Student: A leucine on a strand, the second in a run of four, lies in the site this nanobody faces on bacterial large ribosomal subunit protein bL21.

The target is: MHAVMETGGKQYRVTTGDVVQVEKCVGQVGDKVEIRSLLLLQDDQGVTVDPEQIKTAKVVGEILQQGRNRKVVVFKKKRRKNYRRTQGHRQAFTRLKILEIVK

The starting binder is: EVQLVESGGGLVQAGGSLRLFCAASGFDFREYYFAWLRQAPGKRREWVALILTGGDTYYAKSVKDRFTISRDNAKNTVSLQMNSLKPEDTAIYFCAKRRMHRLIYTESWGQGTQVTVSS

How should I read the comparisons?

Tutor: All structures and binding outcomes here are computed, not measured. Numbering runs sequentially along each chain, without an antibody scheme.

Student: In CDR1, binder Tyr33 rests against that leucine, target Leu39. What does Y33F do?

Tutor: Predicted affinity falls sharply, and the binder cannot be placed reliably. Only a hydroxyl is removed, so it probably matters, though the contacts do not show why.

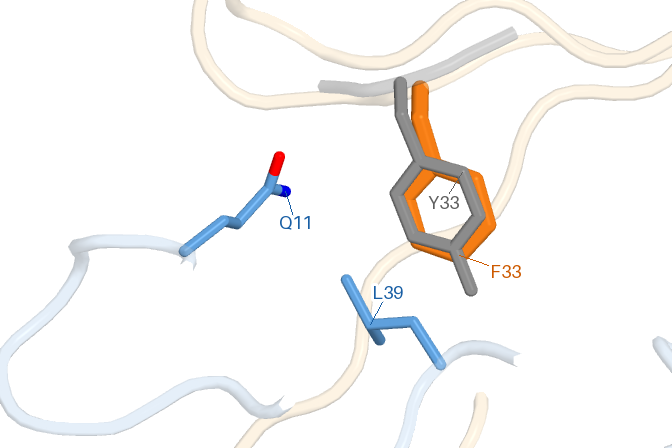
Y33F with target Gln11 and Leu39, showing the old side chain in gray, the new in orange and target residues in blue. These views use one predicted model apiece and draw its polar contacts as dashes; the text follows the consensus of the predictions, so the two can differ.

Student: In CDR3, His101 hydrogen-bonds to target Glu6. What about H101R?

Tutor: It ranks higher and becomes the best design so far. Arg101 lies against target Gly9. No salt bridge to Glu6 appears, so charge pairing cannot be assumed to explain the gain.

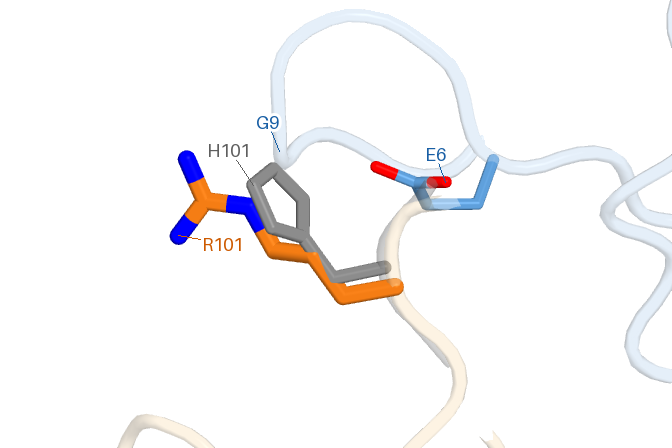
H101R with target Glu6 and Gly9.

Student: Leu103 in CDR3 contacts target Arg36 and Ser37, with a backbone hydrogen bond to the latter. How does L103F fare?

Tutor: The modelled interaction gets weaker. Phe103 keeps the bond and the Arg36 contact but stops packing against Ser37, suggesting that a flat ring fits this loop less well.

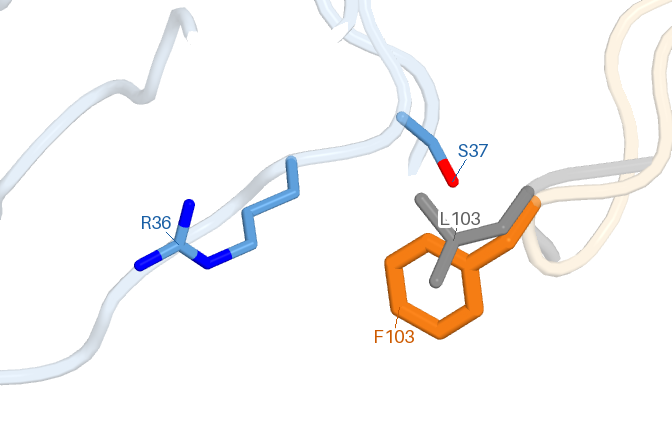
L103F beside target Arg36 and Ser37.

Student: Thr53 in CDR2 touches target Gln11 and hydrogen-bonds to it. What follows from T53H?

Tutor: Predicted affinity rises, and the replacement is carried forward. His53 keeps both contacts. Binder Arg98 gains a hydrogen bond to the backbone of target Val49, while binder Arg102 and Leu103 lose backbone bonds to target Glu6 and Ser37. The longer polar side chain may meet Gln11 more comfortably.

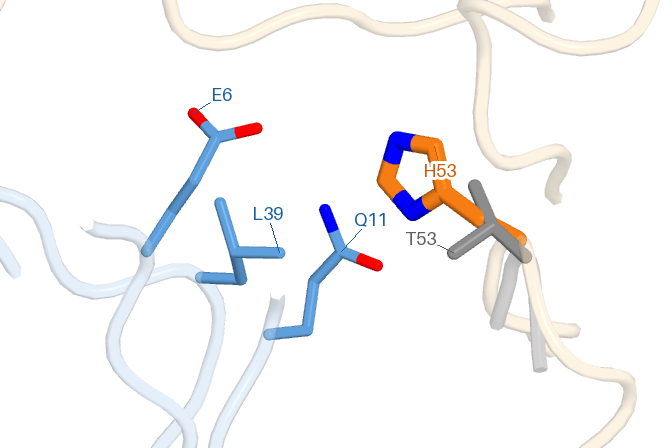
T53H with target Glu6, Gln11 and Leu39.

Student: With His53 now bonded to target Gln11, what does H53N do?

Tutor: The ranking is about the same, so histidine stays. Asn53 touches Gln11 and bonds to it through both side chain and backbone. An amide can apparently fill the ring's polar role.

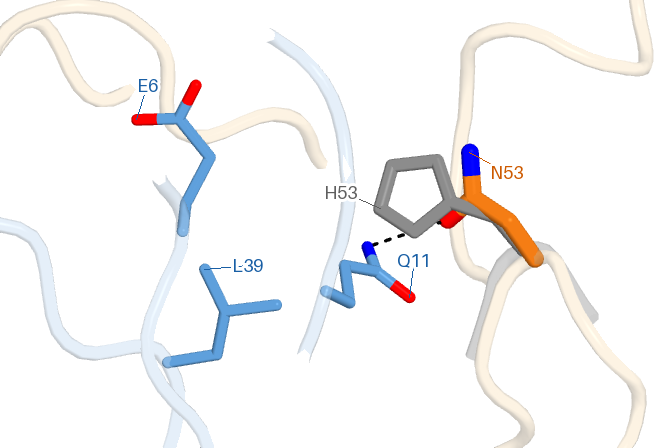
H53N near target Glu6, Gln11 and Leu39.

Student: Tyr58 in CDR2 hydrogen-bonds to target Arg13 and lies against Leu40, Gln42 and Val47. And Y58W?

Tutor: That candidate ranks lower. Trp58 touches target Val4, Arg13, Leu40 and Val47, but the hydrogen bond and Gln42 contact are gone. The larger ring probably cannot make up for them.

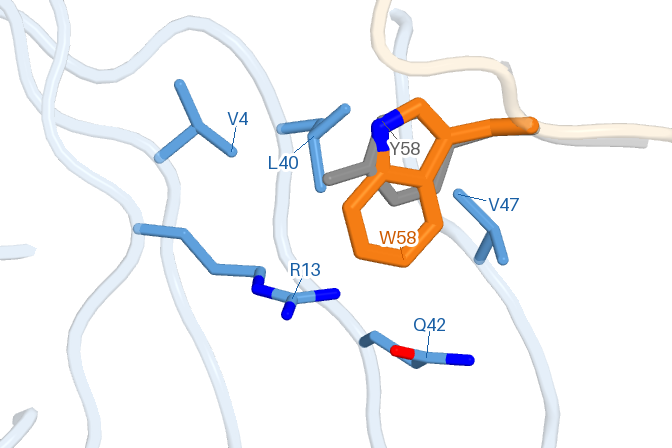
Y58W among target Val4, Arg13, Leu40, Gln42 and Val47.

Student: In the best design so far, Arg101 only grazes target Glu6. What happens with R101N?

Tutor: Predicted affinity holds roughly steady, and arginine remains. Asn101 just brushes target Glu6 and Ser37. Binder Arg102 and Leu103 regain their backbone bonds and Met100 reaches target Leu38, while binder Arg98 loses its bond. Positive charge seems unnecessary at 101.

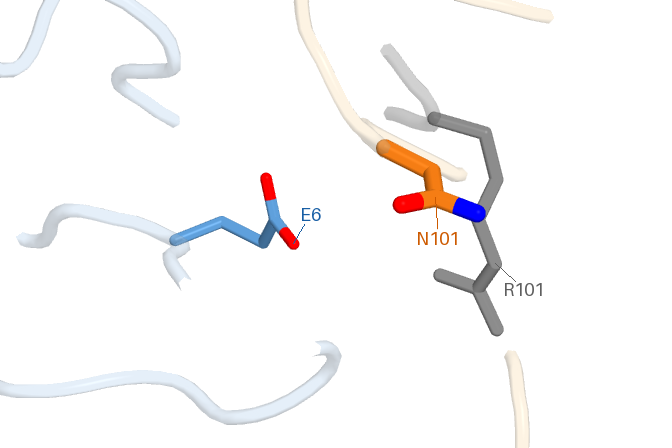
R101N with target Glu6.

Student: Met100 in CDR3 sits against target Ser37 and Leu39. How does M100T compare?

Tutor: It ranks worse. Thr100 touches both residues, and binder Arg101 and Arg102 gain contacts with target Glu6. A short, polar side chain may simply fill this space less well.

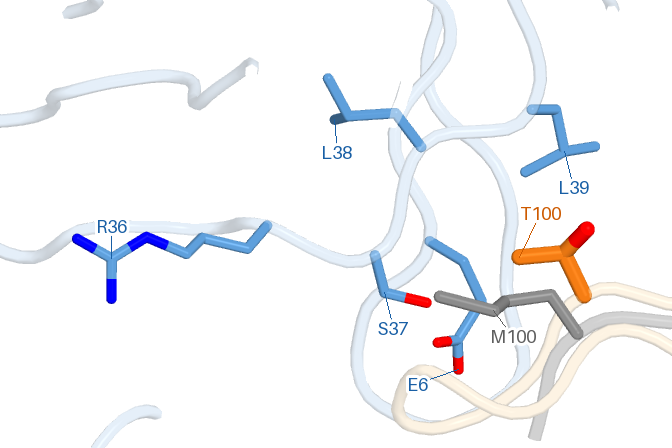
M100T with target Glu6 and Arg36 through Leu39.

Student: What if H53I replaces the histidine that hydrogen-bonds to target Gln11?

Tutor: Predicted affinity falls. Ile53 touches Gln11 and bonds through its backbone, but its side chain cannot hydrogen-bond, which is the likely cost. CDR3 contacts shift too, with binder Arg98 losing its bond as Arg102 and Leu103 regain theirs.

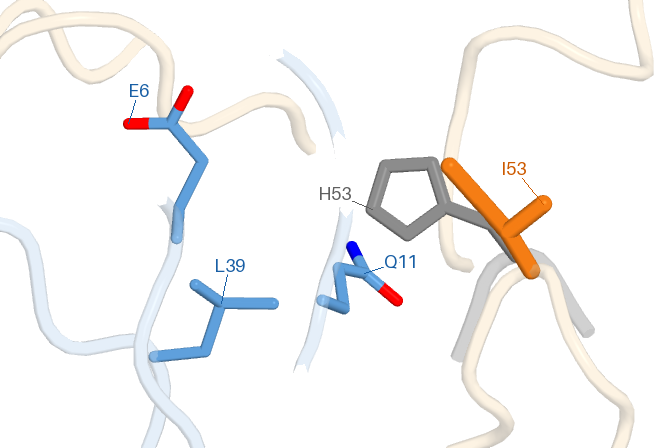
H53I beside target Glu6, Gln11 and Leu39.

Student: Arg98 in CDR3 bonds to the backbone of target Val49. What is the effect of R98K?

Tutor: The modelled interaction is essentially unchanged, so arginine is kept. Lys98 makes no lasting target contact, but binder Arg101 meets target Gly9, and the backbone bonds of binder Arg102 and Leu103 return. These changes may offset each other.

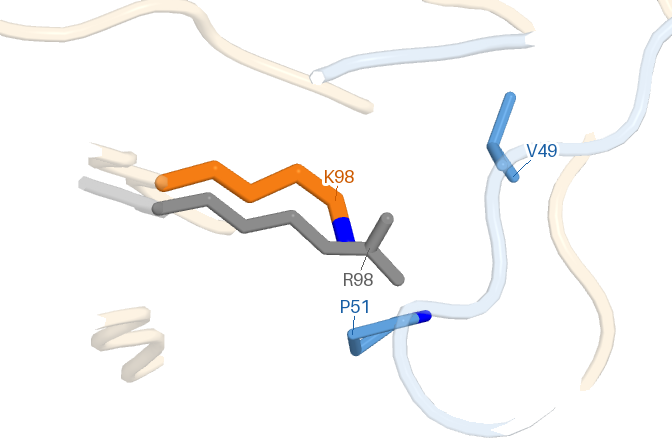
R98K with target Val49 and Pro51.

Student: Tyr105 in CDR3 touches target Pro51 and hydrogen-bonds to the backbone of Leu38. Where does Y105I land?

Tutor: The modelled interaction gets stronger, making this the best design so far. Ile105 gives up the bond but stays on Pro51, which binder Arg98 now touches too. A compact, branched hydrocarbon plausibly suits the proline's nonpolar ring.

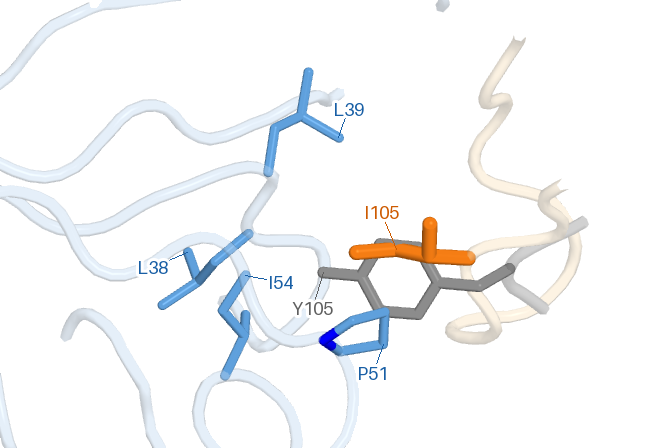
Y105I near target Leu38, Leu39, Pro51 and Ile54.

Student: Tyr59 in CDR2 has only a glancing contact with target Val47. What about Y59W?

Tutor: It ranks about level and is not kept. Trp59 hardly reaches Val47 either, so the extra bulk probably lies outside the interface.

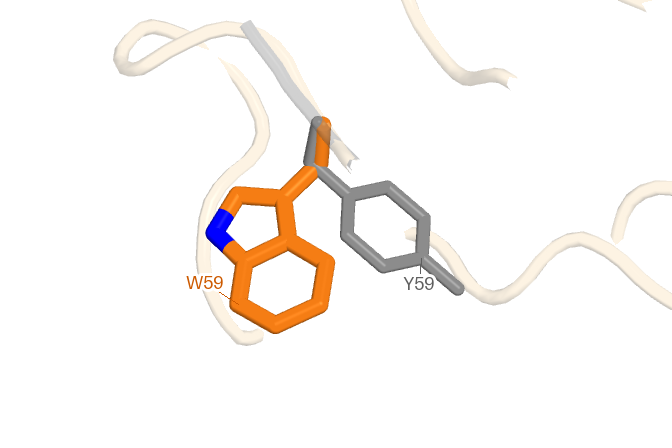
Y59W, with no target residue near enough to be drawn.

Student: His53 still touches and bonds to target Gln11. How does H53I fare alongside binder Ile105?

Tutor: It ranks lower here too. Ile53 again offers Gln11 only packing and a backbone bond. Binder Leu52 and Met100 gain contacts with target Gln11 and Glu6 respectively, apparently too little to replace the side-chain bond.

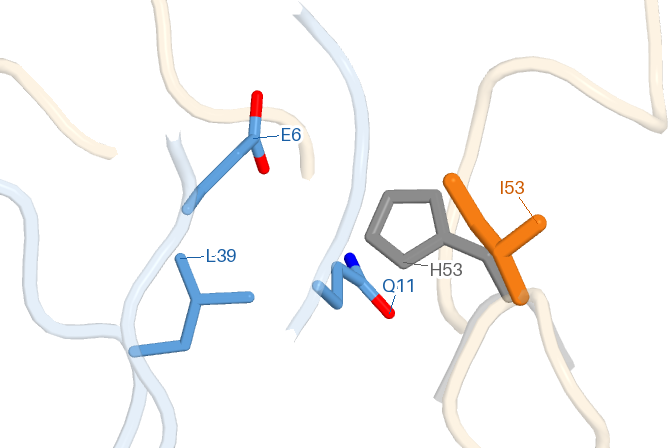
H53I with target Glu6, Gln11 and Leu39.

Student: Binder Met100 now spans target Ser37, Leu38 and Leu39. What does M100L do?

Tutor: Predicted affinity hardly moves, and methionine stays. Leu100 keeps the Ser37 and Leu39 contacts without Leu38, suggesting that a nonpolar side chain of similar size suffices.

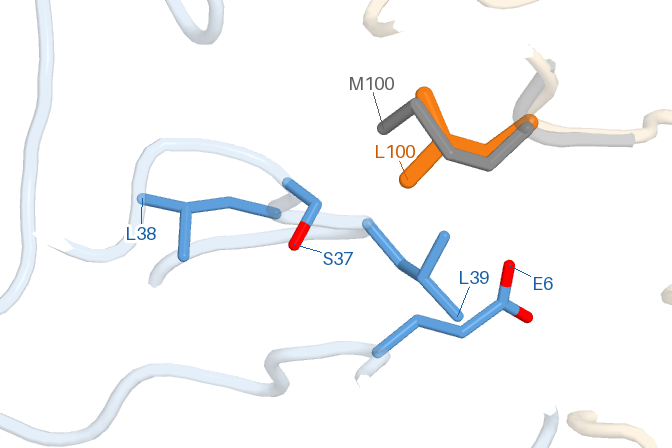
M100L beside target Glu6, Ser37, Leu38 and Leu39.

Student: And M100H, where the methionine meets those same three target residues?

Tutor: The modelled interaction gets much weaker. His100 touches all three and hydrogen-bonds to Ser37 and the Leu38 backbone, while binder Tyr58 loses its bond to target Arg13. Burying a polar ring beside leucines may cost more than the new bonds repay.

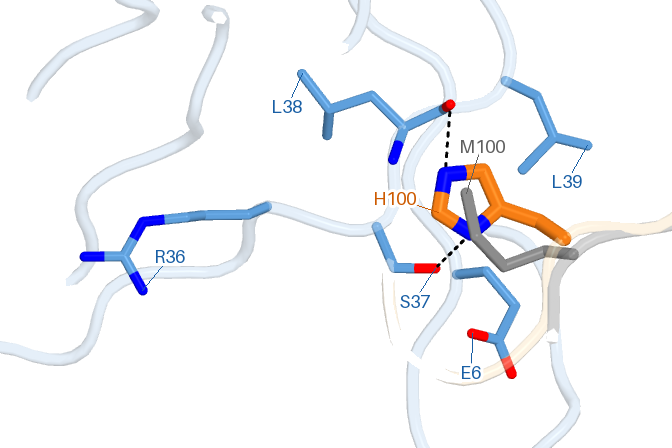
M100H with target Glu6 and Arg36 through Leu39.

Student: Binder Ile105 rests on target Pro51. What comes of I105P?

Tutor: The candidate ranks worse. Pro105 still touches Pro51, so the contacts do not explain it. Proline may constrain the loop or cover less surface.

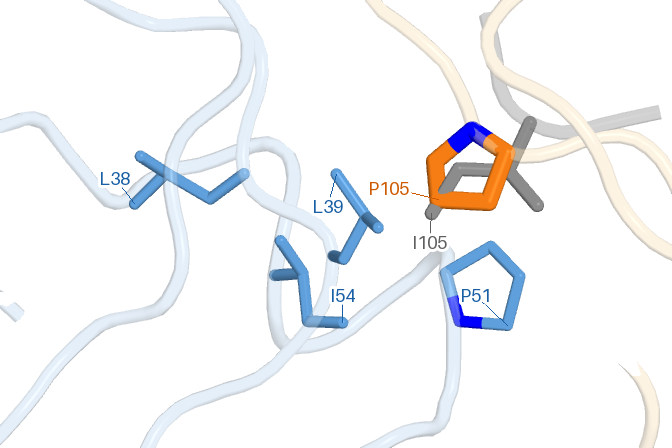
I105P near target Leu38, Leu39, Pro51 and Ile54.

Student: What about I105Q, at the same contact with target Pro51?

Tutor: Predicted affinity falls. Gln105 keeps that contact, while Lys61 in the binder's framework stops packing against target Gln45. A polar amide is probably a poorer partner for this nonpolar patch.

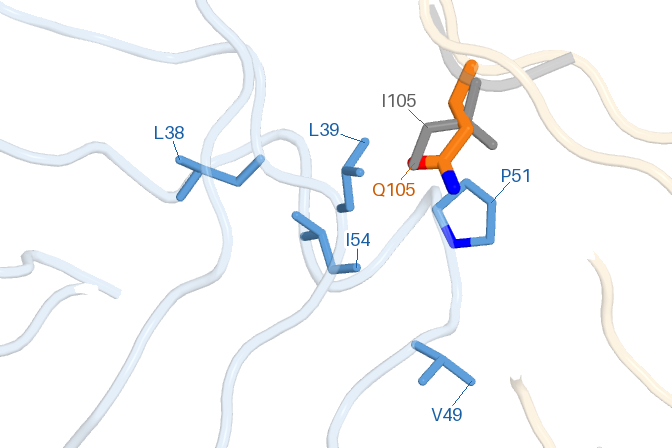
I105Q among target Leu38, Leu39, Val49, Pro51 and Ile54.

Student: Returning to binder His53 and its bond with target Gln11, how does H53R compare?

Tutor: It ranks lower. Arg53 forms a salt bridge with target Glu6 and bonds to the Gly9 backbone. It still touches Gln11 but bonds to it only through its own backbone, and binder Lys61 loses its hold on target Gln45. The new pairings apparently do not cover those losses.

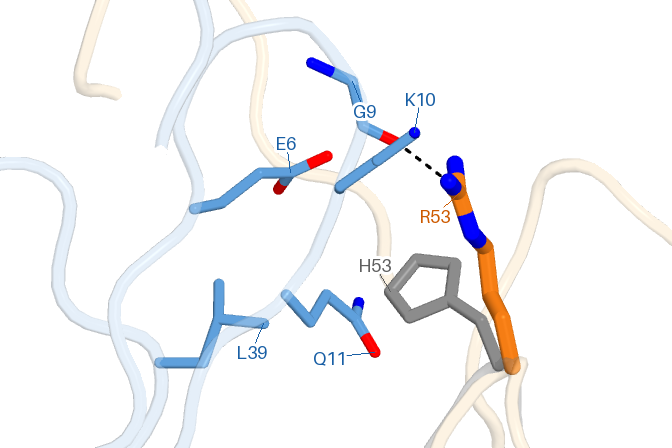
H53R with target Glu6, Gly9, Lys10, Gln11 and Leu39.

Student: Which design ranks best overall?

Tutor: The one carrying H101R, T53H and Y105I. It ranks far better than the start, and its interface is predicted with confidence.

Its sequence is: EVQLVESGGGLVQAGGSLRLFCAASGFDFREYYFAWLRQAPGKRREWVALILHGGDTYYAKSVKDRFTISRDNAKNTVSLQMNSLKPEDTAIYFCAKRRMRRLIITESWGQGTQVTVSS

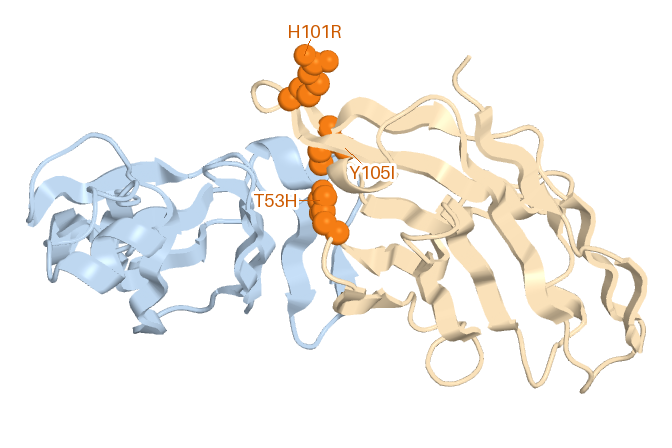
The final complex, with the target pale blue, the binder pale orange and side chains that differ from the start as orange spheres.

Student: What does this target want from a binder?

Tutor: The predictions favor nonpolar packing with a few well-placed polar groups. In CDR3, that means methionine or leucine at 100 against target Ser37 and Leu39, leucine at 103 against Arg36 and Ser37, and isoleucine at 105 against Pro51. They favor histidine or asparagine at binder position 53, bonding to target Gln11, and tyrosines at 33 and 58, facing target Leu39 and Arg13 respectively.

Binder Trp47, Leu50 and Leu52 cover the target's valines in the model, though no candidate varies them. Binder positions 59 and 98 tolerate a similar side chain, and arginine or asparagine serves at 101. The predictions disfavor phenylalanine at 33 and histidine at 100 most strongly. They also argue against tryptophan at 58, phenylalanine at 103, threonine at 100, isoleucine or arginine at 53, and proline or polar side chains at 105.